A nanobody against a Bacillota nucleotidyltransferase domain, swap by swap

The starting design is a 125-residue nanobody that lays its CDR3 along a strand and a neighbouring helix of its target, a polymerase beta nucleotidyltransferase domain-containing protein from Bacillota. All structures here are predicted, and every binding outcome is computed from them rather than measured.

Target: MLNIEKIQKEVAPIAQKYGIPRVYLFGSYARGEEKTDSDIDLKVDIQGTKIGLFELSGLRLDLKNRLGVSVDVVTEGGLYENVKNEISKDQVLIYEHKK

Starting nanobody: QVQLVESGGGSVQAGGSLRLSCAASGQTFNINTVGWFRQAPGKEREGVAALRRIQGSTYYADSVKGRFTVSLDNAKNTVYLQMNSLKPEDTALYYCAAVRLYILKPGDEDEYDYWGQGTQVTVSA

Folding the sequences together gives this model.
Amino acid sequence: MLNIEKIQKEVAPIAQKYGIPRVYLFGSYARGEEKTDSDIDLKVDIQGTKIGLFELSGLRLDLKNRLGVSVDVVTEGGLYENVKNEISKDQVLIYEHKK
Amino acid sequence: QVQLVESGGGSVQAGGSLRLSCAASGQTFNINTVGWFRQAPGKEREGVAALRRIQGSTYYADSVKGRFTVSLDNAKNTVYLQMNSLKPEDTALYYCAAVRLYILKPGDEDEYDYWGQGTQVTVSA
Repeated sequence: MLNIEKIQKEVAPIAQKYGIPRVYLFGSYARGEEKTDSDIDLKVDIQGTKIGLFELSGLRLDLKNRLGVSVDVVTEGGLYENVKNEISKDQVLIYEHKK
Repeated sequence: QVQLVESGGGSVQAGGSLRLSCAASGQTFNINTVGWFRQAPGKEREGVAALRRIQGSTYYADSVKGRFTVSLDNAKNTVYLQMNSLKPEDTALYYCAAVRLYILKPGDEDEYDYWGQGTQVTVSA
């Protein structure tokens, strides 16, 4: 069964590959409440980068290929404020690029 | 920015109890792990206990297992360390520490980004 530690381990090299500076896990995997059919929910911070749709799709697909589980990727800037607030309640930072 | 302030330290006889508090302020909503560390005179700082806020899991050094309990009051943004059955060897300066990144080694001080100033605990024979 996947857990936050395994997701974090696989996210790190992929986020580095695509130049993504921060990745948060939220939802059931962040809370330790995942089921067999749970999707992995990621929020990425791409502010101040040249990252676009191709890099984000790359992250999603590379992770799915490595982990065998569907991955949803959202960006901070693409969220309504109320959705942003709900995610912030259980989000967990799992990757941050060090300068 | 996150600020941490410890309180509740003091002197107690062996076998006694103390409860330490770690009040967090600032941008605290993303803090994932809060840990308690201690440093006795002439010794290296060591991890004592930790709590992962979102997952709720706890972590204890072997030397304090069964005697110390870490807990969280979300309403007050405060983490507690209940210390029971205190021994002279528990005498130390106790620090609260916090980190946003999910960490695998909650007892490793190098994993933590934010630190309090410490509160002294003295246990007399």

Numbering runs sequentially along each chain, with no antibody scheme. In CDR3, Leu101 and Tyr102 cover the target strand from Val92 to Tyr95, while Tyr102 and Leu104 meet the helix carrying Glu5. CDR1 and CDR2 sit around target residues Ser88 to Val92, and the binder's Gln55 hydrogen bonds to the backbone of target Ala30. Each variant is made from the best design so far, the incumbent.

The first swap, N32G, removes a CDR1 side chain that rests on target Val92. With it in place, predicted binding is far weaker than for the incumbent. Gly32 makes no steady contact, and the binder's Asn30 loses its hydrogen bond to target Gln91, so the glycine may loosen the loop.

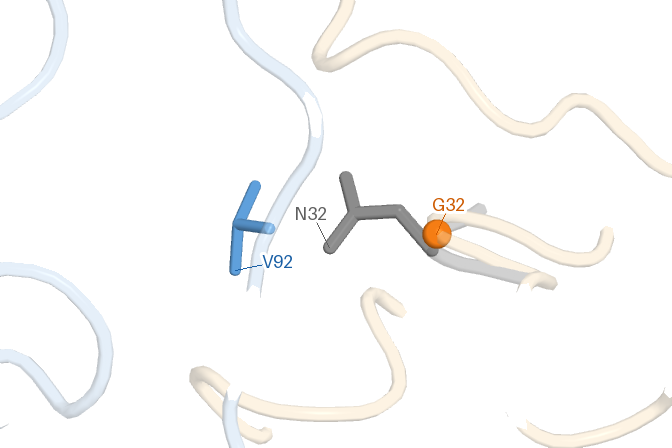
N32G beside target Val92, with the old side chain in gray, the new residue in orange and the target in blue. Each close-up shows one of several predicted models, with close polar atoms joined by dashes; the description keeps to bonds found in a majority of the models.

L101E puts a carboxylate where leucine lies against target Leu93, Ile94 and Tyr95. Computed affinity drops sharply. The model finds no convincing bound arrangement, probably because a charge is costly to bury on this nonpolar patch.

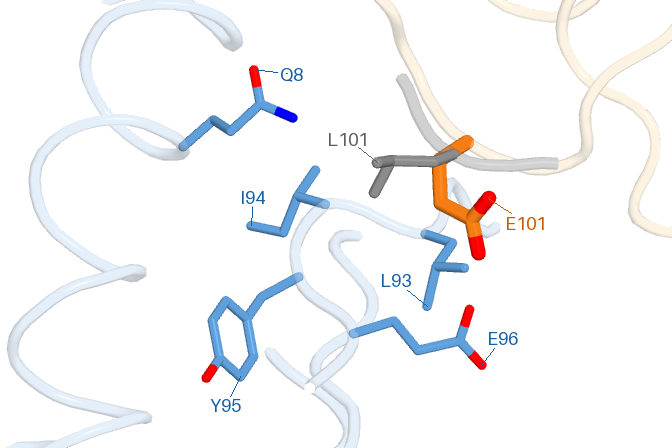
L101E laid onto the earlier pose, near target Leu93, Ile94 and Tyr95.

Y102V shrinks a tyrosine that touches target Ile4, Glu5, Gln8 and Val92, and whose backbone hydrogen bonds to Gln8 and the Leu93 backbone. Following this swap, the nanobody is expected to bind much less tightly. Its placement becomes uncertain, and valine is plausibly too short to span helix and strand.

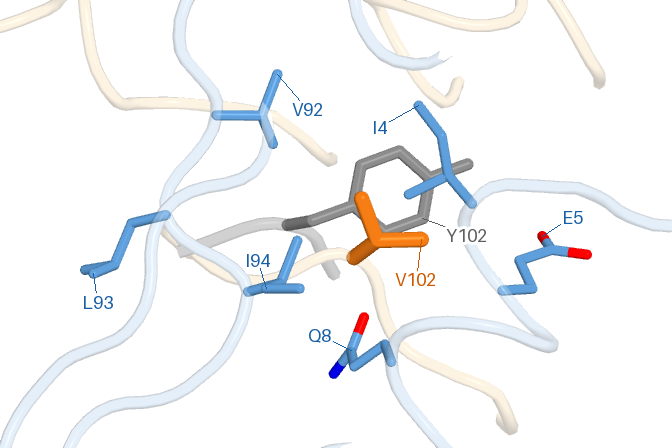
Y102V among target Ile4, Glu5, Gln8 and Val92.

L101F trades the leucine on target Leu93 to Tyr95 for an aromatic ring. Modelled binding is far weaker than the incumbent's. No reliable pose emerges, which suggests that shape matters here as well as hydrophobicity.

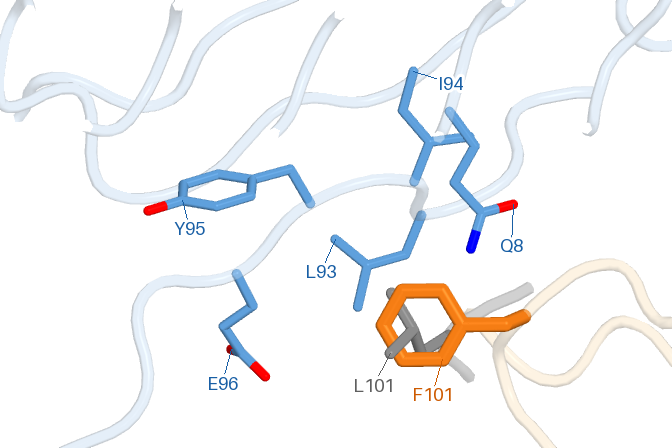
L101F beside target Leu93, Ile94 and Tyr95.

N32D turns the amide resting on target Val92 into an acid of similar size. Predicted affinity falls steeply, and the complex is no longer modelled with confidence. Taken with the glycine result, this hints that the position needs a side chain but tolerates negative charge poorly.

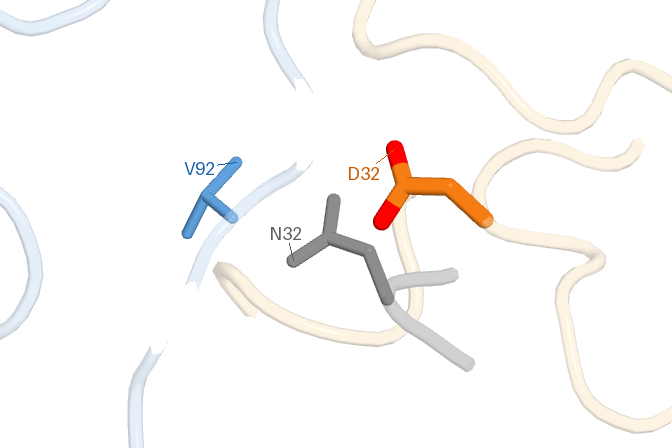
N32D next to target Val92.

Y102R replaces the ring between the target's helix and strand with a long cation. The variant is expected to bind far less tightly. There is no trustworthy pose to inspect, but a flexible, charged chain seems a poor substitute for a ring against target Ile4 and Val92.

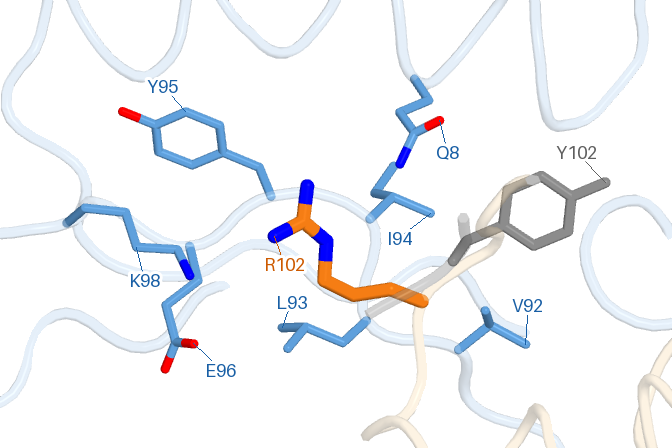
Y102R overlaid on the earlier pose, with target Gln8 and Val92 to Glu96.

L104E puts an acid in place of the CDR3 leucine that leans on target Glu5. With it in place, predicted binding is stronger, and this variant becomes the incumbent. Glu104 still touches Glu5, and the binder's Tyr102 gains a hydrogen bond to that same target residue. Two neighbouring acids would normally repel, so the benefit may be indirect, through a small shift that lines up the tyrosine hydroxyl.

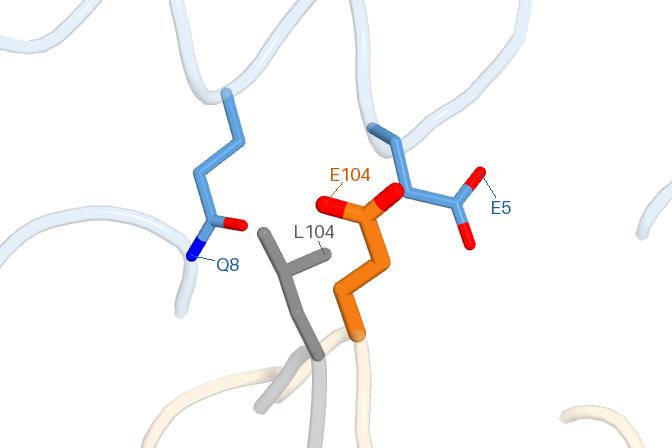
L104E beside target Glu5 and Gln8.

With L104E carried forward, I54M lengthens a CDR2 side chain that sits on target Asp90 and Val92. Computed affinity falls a long way. Met54 keeps both contacts and also reaches target Arg31, so the contacts don't explain the loss. Perhaps the stiffer, branched isoleucine fits better.

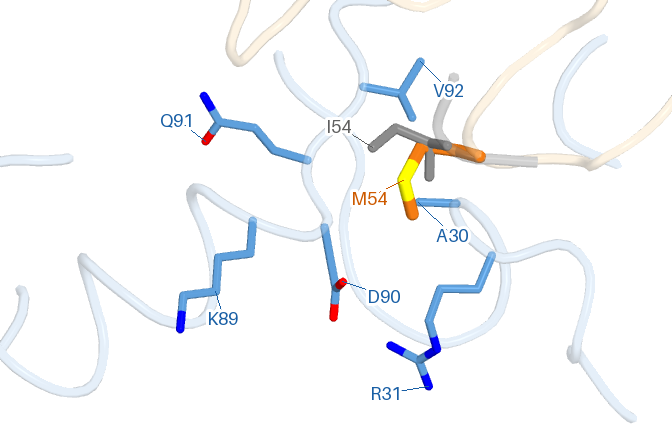
I54M with target Arg31, Asp90 and Val92.

L101N offers target Leu93, Ile94 and Tyr95 a polar amide roughly the size of the leucine. The nanobody is predicted to bind much less tightly. It finds no dependable pose, suggesting that similar bulk cannot replace a nonpolar surface.

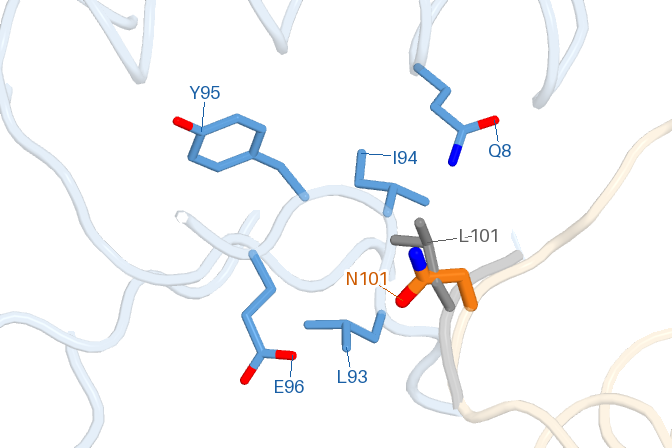
L101N laid onto the earlier pose, by target Leu93 to Tyr95.

R53E reverses the charge of a CDR2 residue that only grazes target Lys89. Modelled binding is far weaker, and the docking becomes uncertain. So slight a contact doesn't account for this, especially as an acid near lysine looks favorable. The arginine may support its own loop or offset nearby target acids.

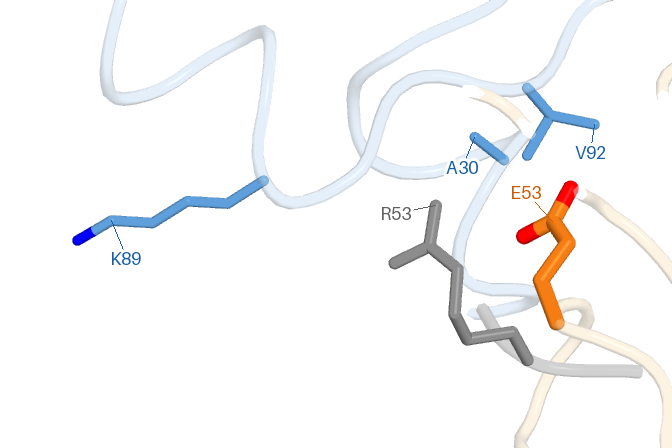
R53E overlaid on the earlier pose, with target Ala30, Lys89 and Val92.

Y102Q substitutes glutamine for the tyrosine, which now hydrogen bonds to target Glu5 on top of its original contacts. Predicted affinity drops heavily, with no well-defined complex. Glutamine can donate a hydrogen bond, but presumably cannot match the ring's broad packing.

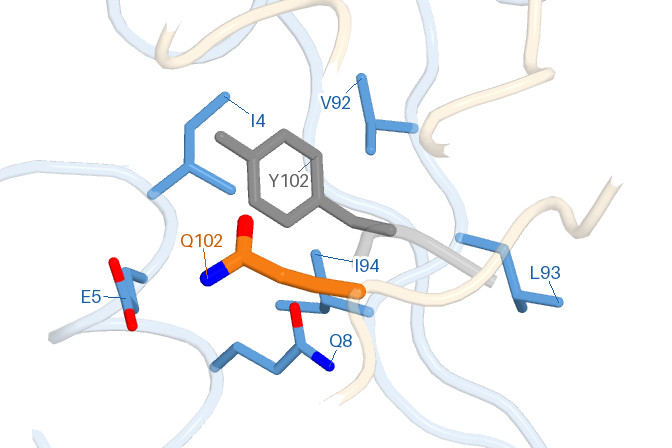
Y102Q among target Ile4, Glu5, Gln8 and Val92.

L101R brings a positive charge to the leucine's seat on target Leu93, Ile94 and Tyr95. This variant is expected to bind far less tightly. Arg101 keeps only Leu93 of the three and lies near the like-charged target Lys98, while the binder's Tyr102 stops packing against Gln8. Lost packing and repulsion probably both contribute.

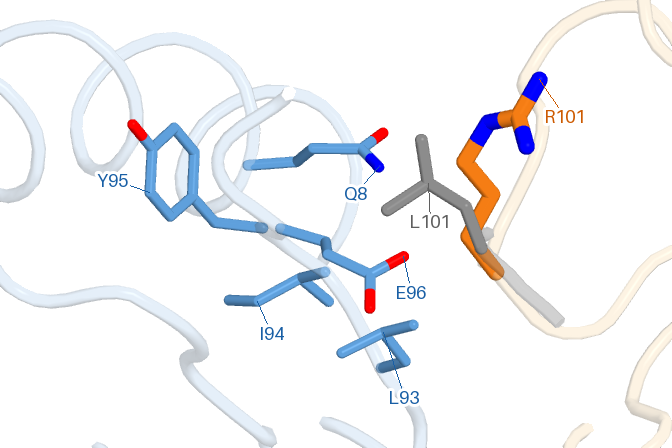
L101R near target Gln8 and Leu93 to Glu96.

Y102F removes just the hydroxyl from the tyrosine that bridges helix and strand and bonds to target Glu5. Predicted binding is weaker than the incumbent's, though without the large drop of earlier swaps here. Phe102 retains the packing and both backbone hydrogen bonds, losing only the bond to Glu5. The ring therefore seems to do most of the work, with the hydroxyl adding to it.

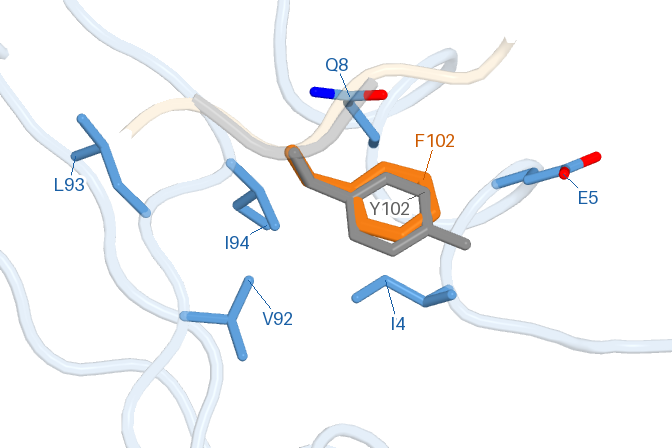
Y102F with target Ile4, Glu5, Gln8, Val92 and Leu93.

Y102D puts a short acid where the ring meets target Ile4, Glu5, Gln8 and Val92. Computed affinity plunges, and no credible pose remains. Aspartate likely forfeits the packing while bringing a negative charge toward Glu5.

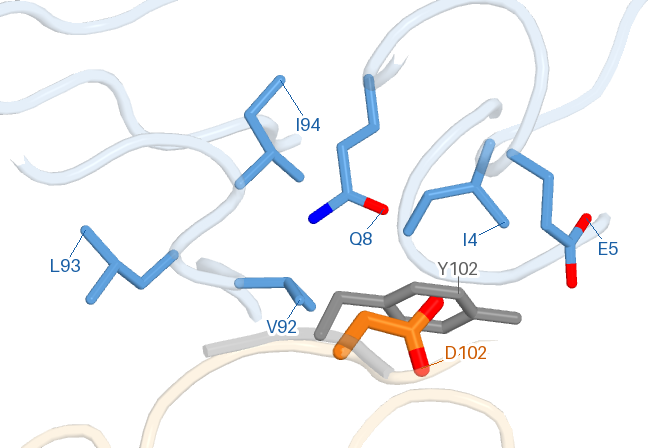
Y102D laid onto the earlier pose, among target Ile4, Glu5, Gln8 and Val92.

D113E adds one methylene to a CDR3 acid that only brushes target Lys98. Following this swap, the nanobody is predicted to bind more tightly, making L104E/D113E the incumbent. Glu113 has no steady target contact itself, but the binder's Arg100 gains a salt bridge to target Glu96. The longer acid may help by changing how that arginine is positioned.

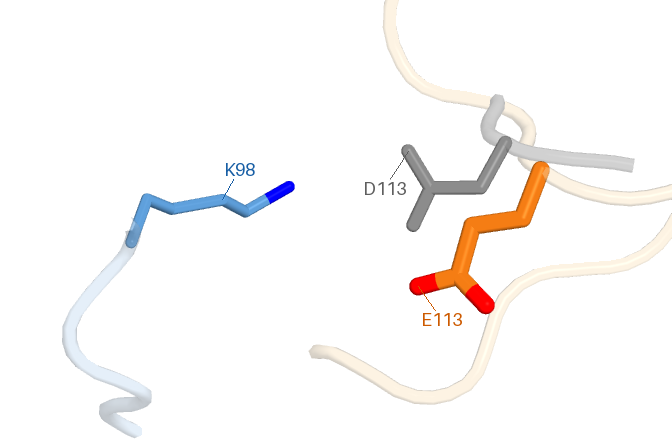
D113E and target Lys98.

L101R comes up again on this new background, where the leucine still covers target Leu93 to Tyr95. Modelled binding is far weaker than the incumbent's. This time the pose itself is uncertain, again consistent with a charge being unwelcome on that patch.

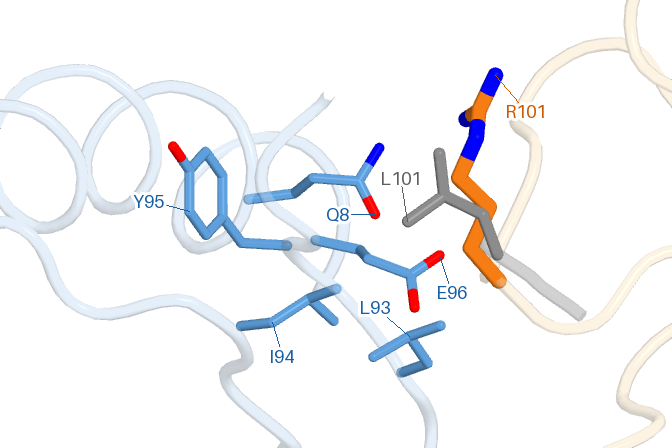
L101R beside target Leu93, Ile94, Tyr95 and Glu96.

Y102K exchanges the tyrosine on target Ile4, Glu5, Gln8 and Val92 for lysine. Predicted affinity falls sharply, and the model cannot place the binder reliably. Any attraction to Glu5 apparently fails to make up for the missing ring.

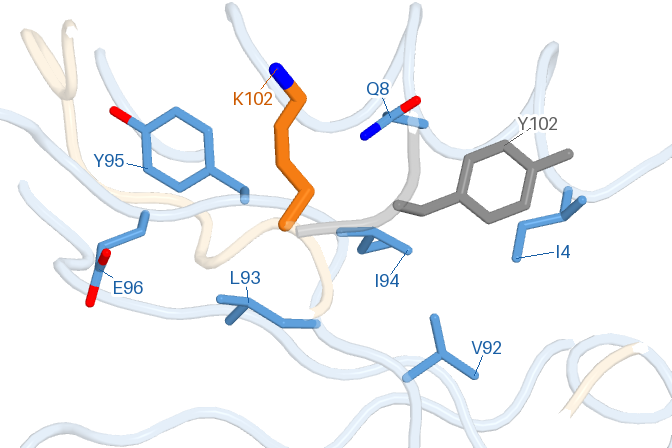
Y102K overlaid on the earlier pose, with target Ile4, Gln8 and Val92 to Glu96.

The best design overall is L104E/D113E, which has a confidently modelled interface and is predicted to bind far better than the start.

Final nanobody: QVQLVESGGGSVQAGGSLRLSCAASGQTFNINTVGWFRQAPGKEREGVAALRRIQGSTYYADSVKGRFTVSLDNAKNTVYLQMNSLKPEDTALYYCAAVRLYIEKPGDEDEYEYWGQGTQVTVSA

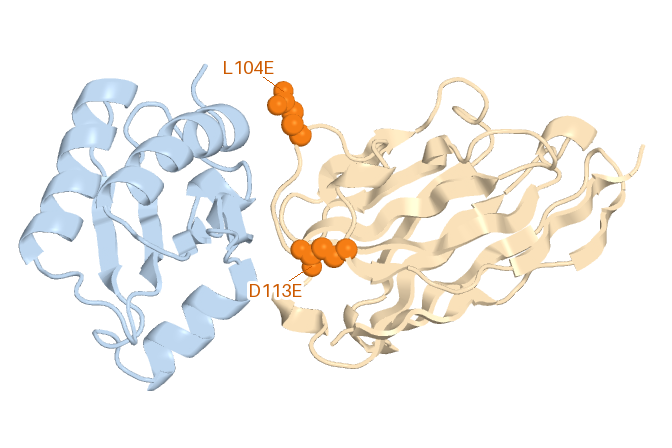
The final complex, with the target in pale blue, the binder in pale orange and the L104E/D113E side chains as orange spheres.

For this target, the predictions favor a binder anchored by two CDR3 residues. Position 101 wants leucine on target Leu93 to Tyr95, as the charged, polar and aromatic replacements tried all fare far worse. Position 102 wants an aromatic ring between helix and strand, preferably tyrosine, with its hydroxyl bonded to target Glu5 and its backbone paired with Leu93.

Around that core, the predictions favor glutamate at binder positions 104 and 113, both apparently acting through other residues, with Arg100 paired to target Glu96. They also favor keeping the binder's Asn32, Arg53 and branched Ile54. The things to avoid are charge at 101 or 102, loss of the ring at 102, glycine or aspartate at 32, methionine at 54, and charge reversal at 53, however lightly that residue seems to touch the target.